# Nanobody recognition of an Aeromonas DUF6932 protein

The target is a DUF6932 family protein from Aeromonas, possibly a single domain of it. Its site combines helical surfaces, a short strand and adjoining loops.

Target sequence: MTNVAHTPLHPLGFKDLQLVEIYDFFVAPFAGSNRRQPLATNLTLYIQQLAAILTPNNVRFEVWIDGSFCTDKMEPNDVDVLVSCSGADLNGLPVAAQQNLSVLVNNNFTKTNFNIDAYFCPSDDVNNRSYWRGWFLFDRNENPKGVARINL

Starting nanobody: EVQLQASGGGLVQAGGSLRLSCAASGRILSIFDIAWFRQAPGKEREFVTAIDWQRGDTSYTDSVKGRFTISRDNAKNTVYLEMNSLKPEDTAVYYCATALSVIDDRIGEPDAYDYWGQGTQVTVSS

Here is the predicted structure of the unmutated complex.
């Protein structure tokens, strides 16, 4: 295996997954991995915590999953995640929900507690969306690559 | 709606210090990027400093680096601008502004920010 790159699990664009499909997509193909199941468990718990804040307030969101976890690397160290939802919907959240969300997308918190490197994109901001699509869907050489996406 | 109130301005002699505050009312701002801009009479509004909420990363325009410090207190829903070693060139109305997320190459652009506070006057006498 070369040191240049690991092969993406999805070659181009978004692979849309349901939350219940995380294990089958990221763990089941990797017999013998020590890190993939704990990472997938943490990712599932993380998304469930986001949903616990957002869904009762009728805020739909999506999570983009990338990094070496979204490649054929046997032992990834962490998961790169982008959380995206409407800025207008976030402005309508109760104060307690805004406070809870701010903790869940704080990068230091997510790295420490979930091994997740988290980013945020207001989905109704065209410039922000274009920036993060470039960051996630292309490599450093601007070659297209695929990522996983969960819509909730 | 987010409503912002900038305060702490005043008259100070060159070399002096001031601390500006930007407080939100109505809604919590713990998920907003926040910037300070300033506008001297007859000039365009210019970027001073910003802090992002996700990582706490800060940016400063070159003319204030080492003299100004931006910080936030999420418990008080407030952002501060500590201004030291003030110069007459720092005289301006200072505005705080917010957006949910501002991409790196637009940090200094006023149009990247959705909500603006009323300004607070800073006057530095020589």
């Amino acid at each position: 295996m070369t040191n240049v790159a690991h092969t993406p699990l999805h070659p181009l664009g978004f692979k849309d997954l349901q939350l219940v499909e995380i294990y089958d997509f990221f763990v089941a193909p990797f017999a013998g991995s020590n890190r993939r199941q704990p990472l997938a468990t943490n990712l599932t718990l993380y998304i469930q915590q986001l949903a616990a804040i957002l869904t009762p307030n009728n805020v739909r969101f999506e999570v983009w999953i990338d990094g070496s976890f979204c490649t054929d690397k046997m032992e990834p160290n962490d998961v790169d995640v982008l959380v995206s939802c409407s800025g207008a919907d976030l402005n309508g959240l109760p104060v307690a929900a805004q406070q809870n969300l701010s903790v869940l997308v704080n990068n230091n918190f997510t790295k420490t507690n979930f091994n997740i490197d988290a980013y945020f994109c207001p989905s109704d901001d065209v410039n922000n969306r274009s920036y993060w699509r470039g960051w996630f869907l292309f490599d450093r050489n601007e070659n297209p690559k695929g990522v996983a996406r969960i819509n909730l | 709606e987010v409503q912002l109130q900038a305060s702490g301005g005043g008259l100070v002699q060159a070399g002096g210090s001031l601390r500006l505050s930007c407080a939100a009312s109505g809604r919590i701002l713990s998920i907003f990027d926040i910037a300070w801009f300033r506008q001297a009479p007859g000039k365009e509004r210019e970027f001073v400093t910003a802090i992002d909420w996700q990582r706490g990363d800060t940016s400063y325009t070159d003319s204030v680096k080492g003299r100004f410090t931006i910080s936030r207190d999420n418990a008080k829903n407030t952002v501060y601008l500590e201004m030291n070693s003030l110069k007459p060139e720092d005289t301006a109305v200072y505005y705080c502004a917010t957006a949910l997320s501002v991409i790196d190459d637009r940090i200094g652009e006023p149009d990247a920010y959705d909500y603006w506070g009323q300004g607070t006057q800073v006057t530095v006498s020589s």

All structures and binding effects described here are computed, not measured. Numbering runs sequentially along each chain, without an antibody scheme. Each mutant is built on and compared with the incumbent, the best design so far. Replacements are always in the binder.

## R55G

Arg55 in CDR2 lies against target Asn107 and Tyr119, forms a salt bridge with Asp117 and hydrogen-bonds to the Ala118 backbone. Glycine brings a large predicted loss, leaving no reliable binding pose. Removing the side chain probably costs both packing and polar anchoring, and may loosen the loop.

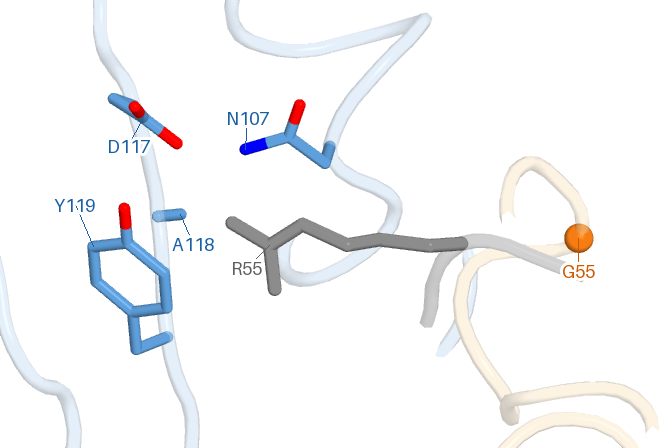
R55G beside target Asn107, Asp117 and Tyr119, with the old side chain gray, the new orange and target residues blue. Here and below, any dashes link polar atoms that lie close in one sampled model; the discussion ignores those that don't recur across predictions.

## S101Q

Ser101 in CDR3 touches target Pro122 and hydrogen-bonds to Asn128. Glutamine is predicted to be advantageous, and this mutant becomes the incumbent. It keeps the Pro122 contact and the main-chain bond to Asn128 while reaching hydrogen-bond partners in Trp132 and the Phe120 backbone. The longer amide apparently bridges strand and helix.

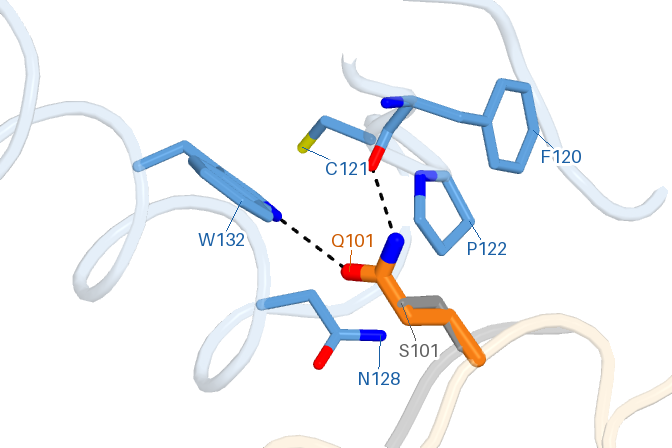
S101Q with target Phe120, Pro122, Asn128 and Trp132.

## Q101N/I103L

Gln101 spans target Phe120 and Trp132, while nearby Ile103 rests on Asn128 and Tyr131. The pair is predicted to be deleterious. Asn101 still bonds to the Phe120 backbone but loses Trp132, and Leu103 adds contact with Asn127. Shorter reach at 101 is a plausible cause, though leucine may contribute.

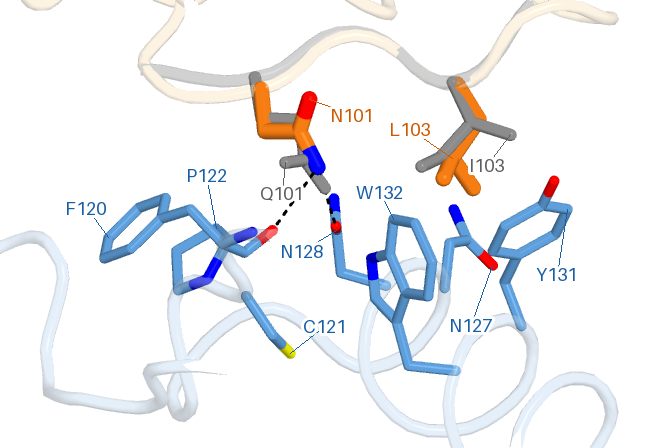
Q101N/I103L with target Phe120, Asn127, Asn128, Tyr131 and Trp132.

## S30T/F32V

In CDR1, Ser30 hydrogen-bonds to target Ser102, and Phe32 grazes Asn91. A large predicted loss follows, with no dependable placement of the binder. Both new residues branch close to the backbone and might distort the loop, but their effects cannot be separated.

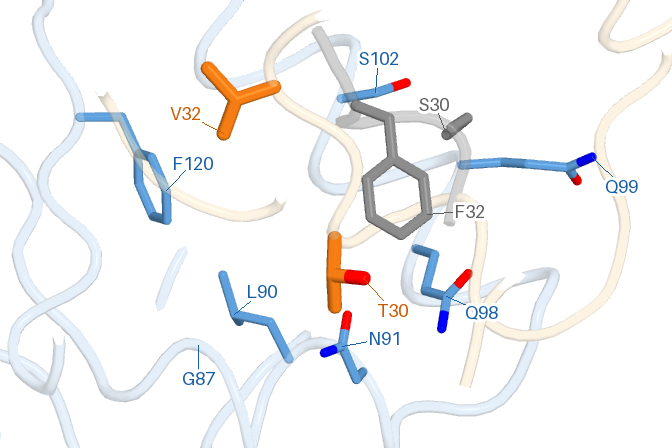
S30T/F32V laid onto the incumbent's pose, near target Asn91 and Ser102.

## L29I/Q54E/R55A

Leu29 in CDR1 has no lasting target contact. Gln54 in CDR2 hydrogen-bonds to the backbone of target Val105 and Phe120, and Arg55 now mainly packs against Asn107 and Tyr119. The combination is predicted to be severely damaging, and no convincing complex emerges. Glutamate cannot donate hydrogen bonds to backbone carbonyls, and alanine, like glycine, removes arginine's reach. Either could be responsible.

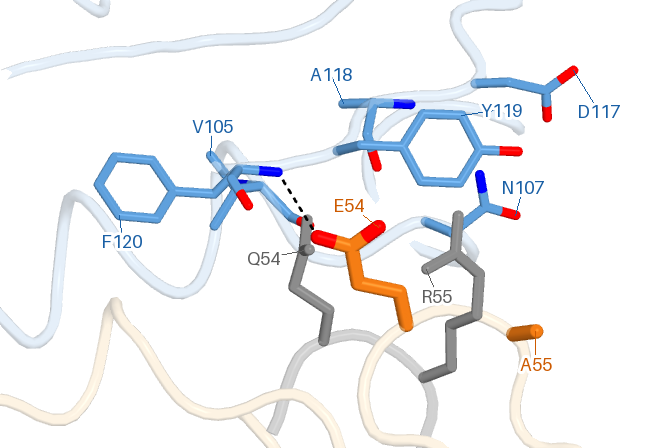
Q54E and R55A with target Val105, Asn107, Tyr119 and Phe120.

## S30Y/Q54L/L100D

Ser30 bonds to target Ser102, Gln54 engages the target backbone, and Leu100 in CDR3 sits against Gly87. This mutant is predicted to be strongly deleterious, and its pose is uncertain. Tyrosine may crowd the helix, leucine lacks the amide, and aspartate puts charge into a nonpolar contact.

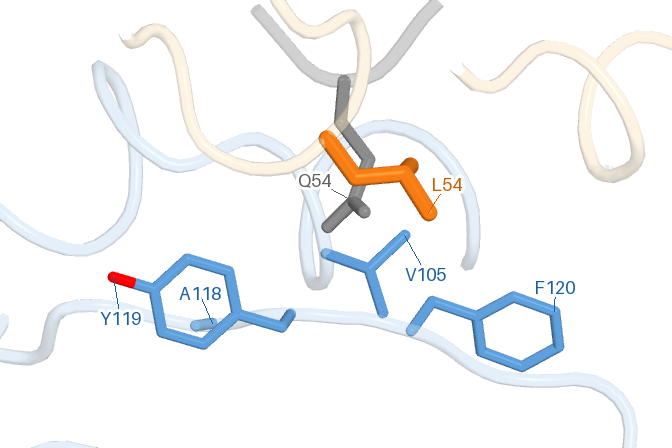
Q54L with target Val105, Ala118, Tyr119 and Phe120.

## R27I/W53G/R106V

Arg27 in CDR1 brushes target Gly92 and Gln98, and Arg106 in CDR3 brushes Asn127. Trp53 in CDR2 covers Ser102, Val105 and Phe120. The result is a large predicted loss without a credible pose. Deleting the indole from a largely hydrophobic patch is the likeliest explanation, although it is not tested alone.

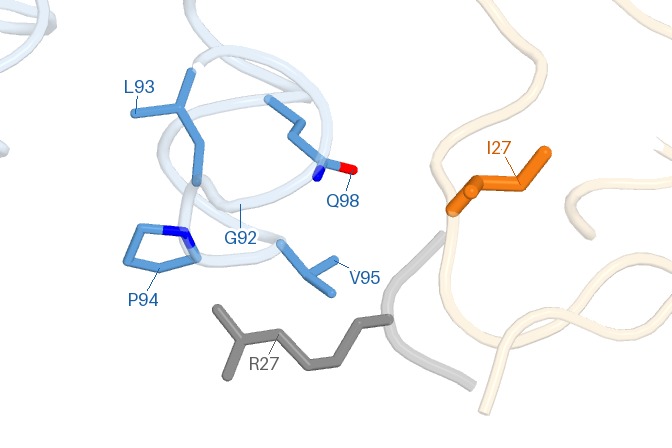
R27I laid onto the incumbent's pose, near target Gly92, Val95 and Gln98.

## I31F

Ile31 in CDR1 contacts target Ser102. Phenylalanine is predicted to be neutral, so the incumbent stays. The ring extends to Gln98 and Leu101, showing room along this helix, but the added contact yields no clear advantage.

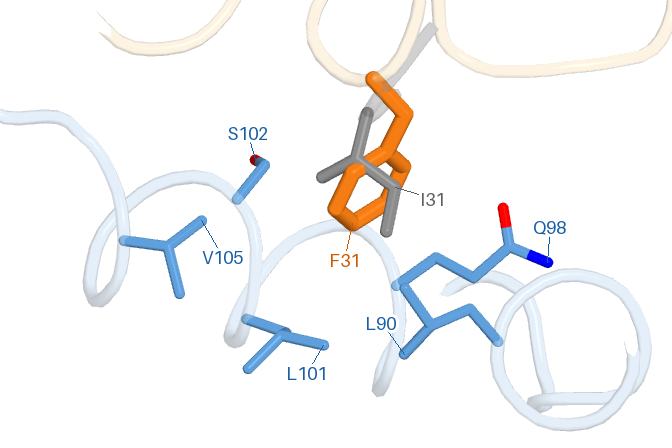
I31F with target Gln98, Leu101 and Ser102.

## L29F/I103R/Y115F

Leu29 makes no persistent contact, Ile103 rests on target Asn128 and Tyr131, and Tyr115 in CDR3 only skims Asn91. Together the replacements are predicted to be highly damaging, and the binder finds no well-defined position. Arginine may suit the Tyr131 surface poorly, or the ring at 29 may disturb CDR1.

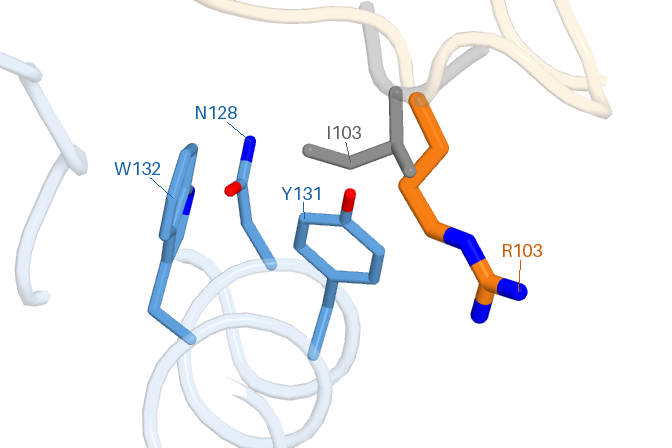
I103R with target Asn128, Tyr131 and Trp132.

## F32H

Phe32 has only marginal contact with target Asn91. Histidine gives a predicted loss. The binder adopts a different pose, in which His32 lightly touches Asn128 and Tyr131. Phe32 may therefore help by supporting the binder's own loops.

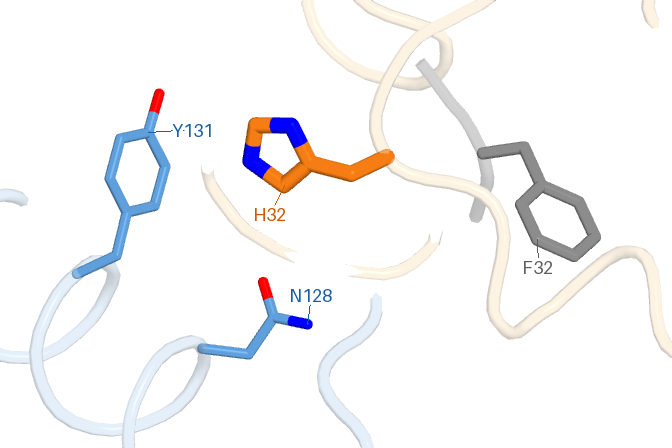
F32H near target Asn128 and Tyr131, with the old binder laid onto the new pose.

## G26Y

Gly26 in CDR1 does not consistently touch the target. Tyrosine causes a large predicted loss, with no trustworthy pose. Contacts do not explain this; the loop may need a backbone shape that glycine adopts easily.

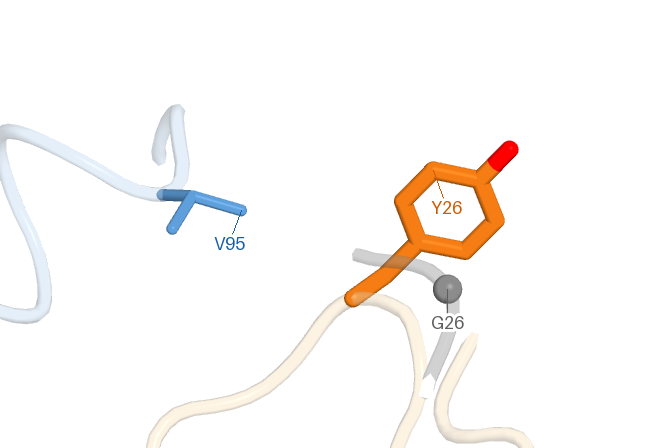
G26Y near target Val95.

## L100M/Y115T

Leu100 lies against target Gly87, and Tyr115 grazes Asn91. The pair is predicted to be beneficial and is carried forward. Met100 reaches Leu90 and Phe120 as well as Gly87, while Thr115 has no stable contact. Elsewhere, binder Ile28 meets target Val95 and Gln54 bonds to the Ala118 backbone. Flexible methionine plausibly fits the nonpolar surface better, though its contribution is not isolated.

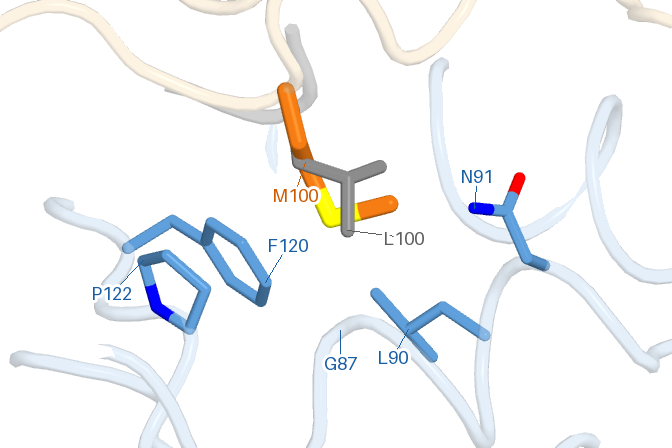
L100M with target Gly87, Leu90 and Phe120.

## I31F/E109D

Ile31 now touches target Gln98 and Ser102, whereas Glu109 in CDR3 has no regular partner on the target. A predicted loss results. Phe31 packs against Leu90, Leu101 and Ser102, and Asp109 remains uninvolved. Since I31F was predicted to be tolerated earlier, aspartate or the changed background may be responsible; the contacts leave this open.

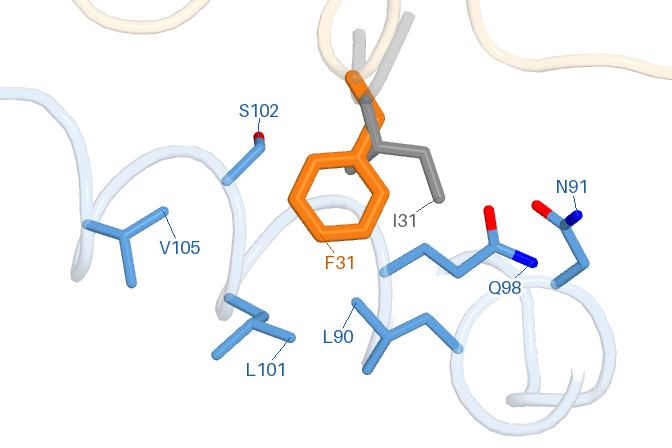
I31F with target Leu90, Gln98, Leu101 and Ser102.

## I31F/D52P/T115Y

Ile31 contacts target Gln98 and Ser102, while neither Asp52 in CDR2 nor Thr115 steadily engages the target. This mutant shows a predicted gain and becomes the incumbent. Phe31 spans Leu90, Gln98, Leu101 and Ser102; Pro52 and Tyr115 make no lasting contact. Binder Arg27 gains packing on Asn91 and the Trp53 backbone bonds to Asn106, although Gln54 loses its Phe120 bond and Met100 leaves Leu90. Proline may favorably shape CDR2, but no single replacement can be credited.

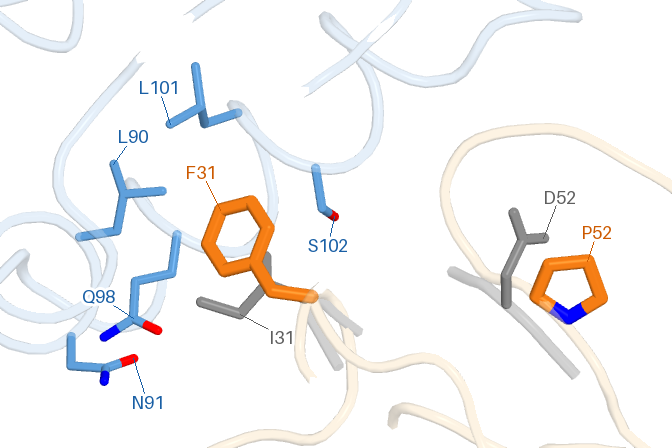
I31F and D52P, with target Leu90, Gln98, Leu101 and Ser102.

## R27H/S30H/Q54M

Arg27 hydrogen-bonds to target Asn91, Ser30 skims Gln99 and Ser102, and Gln54 bonds to the Val105 and Ala118 backbone. The combination is predicted to be strongly deleterious. His27 loses Asn91, His30 packs against Gln99, and binder Trp53 loses Ser102 and Asn106. Met54 keeps similar packing and the main-chain bond to Asn107, but lacks the amide's hydrogen bonds. Packing alone probably cannot replace these polar anchors.

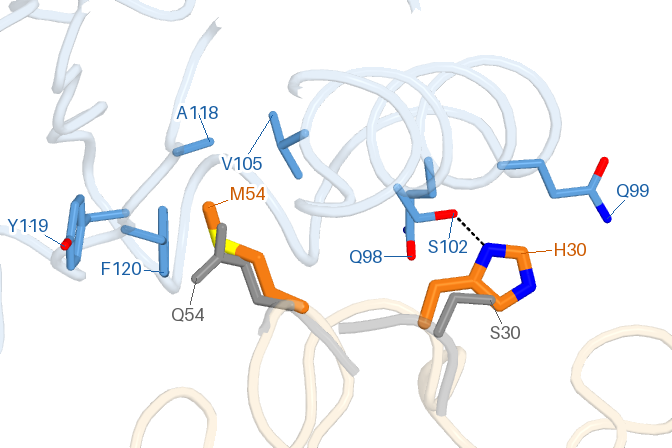
Q54M and S30H with target Gln99, Ser102, Val105, Ala118 and Phe120.

## The resulting design

The best design carries I31F/D52P/L100M/S101Q, with Tyr115 restored. It shows a large predicted gain over the start, and its interface is modelled with confidence.

Final nanobody: EVQLQASGGGLVQAGGSLRLSCAASGRILSFFDIAWFRQAPGKEREFVTAIPWQRGDTSYTDSVKGRFTISRDNAKNTVYLEMNSLKPEDTAVYYCATAMQVIDDRIGEPDAYDYWGQGTQVTVSS

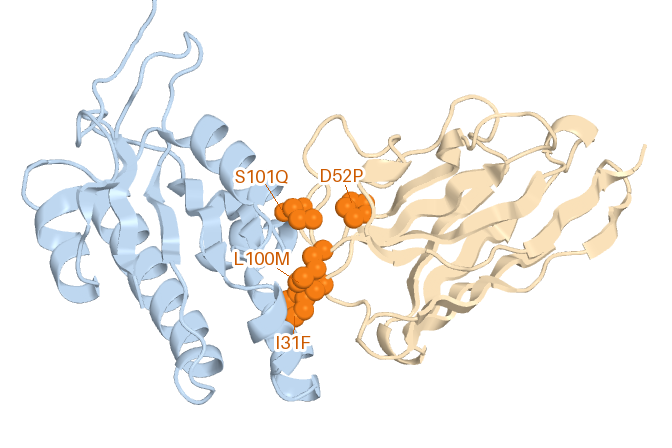
The final complex, with the target pale blue, the binder pale orange and side chains differing from the start as orange spheres.

## What this target wants

The predictions favor a CDR2 anchor: a large aromatic at 53 over target Val105 and Phe120, an amide at 54 that bonds to the target backbone, and arginine at 55 beside Asp117 and Tyr119. Only position 55 is tested alone.

In CDR3, they favor glutamine at 101, reaching between target Phe120 and Asn128. The best design flanks it with flexible, nonpolar Met100 against Gly87 and Pro122, and hydrophobic Ile103 against Tyr131. In CDR1, Arg27 bonds to target Asn91, while Ile28 and Phe31 cover the helix from Val95 to Ser102. The value of the ring at 31 appears to depend on accompanying replacements.

The predictions argue against truncating 53 or 55, removing the amide at 54, or adding charge at 100 or 103, though most of this evidence comes from combined replacements. They also favor keeping Gly26 and Phe32, where replacement is predicted to be damaging despite little or no direct contact with the target.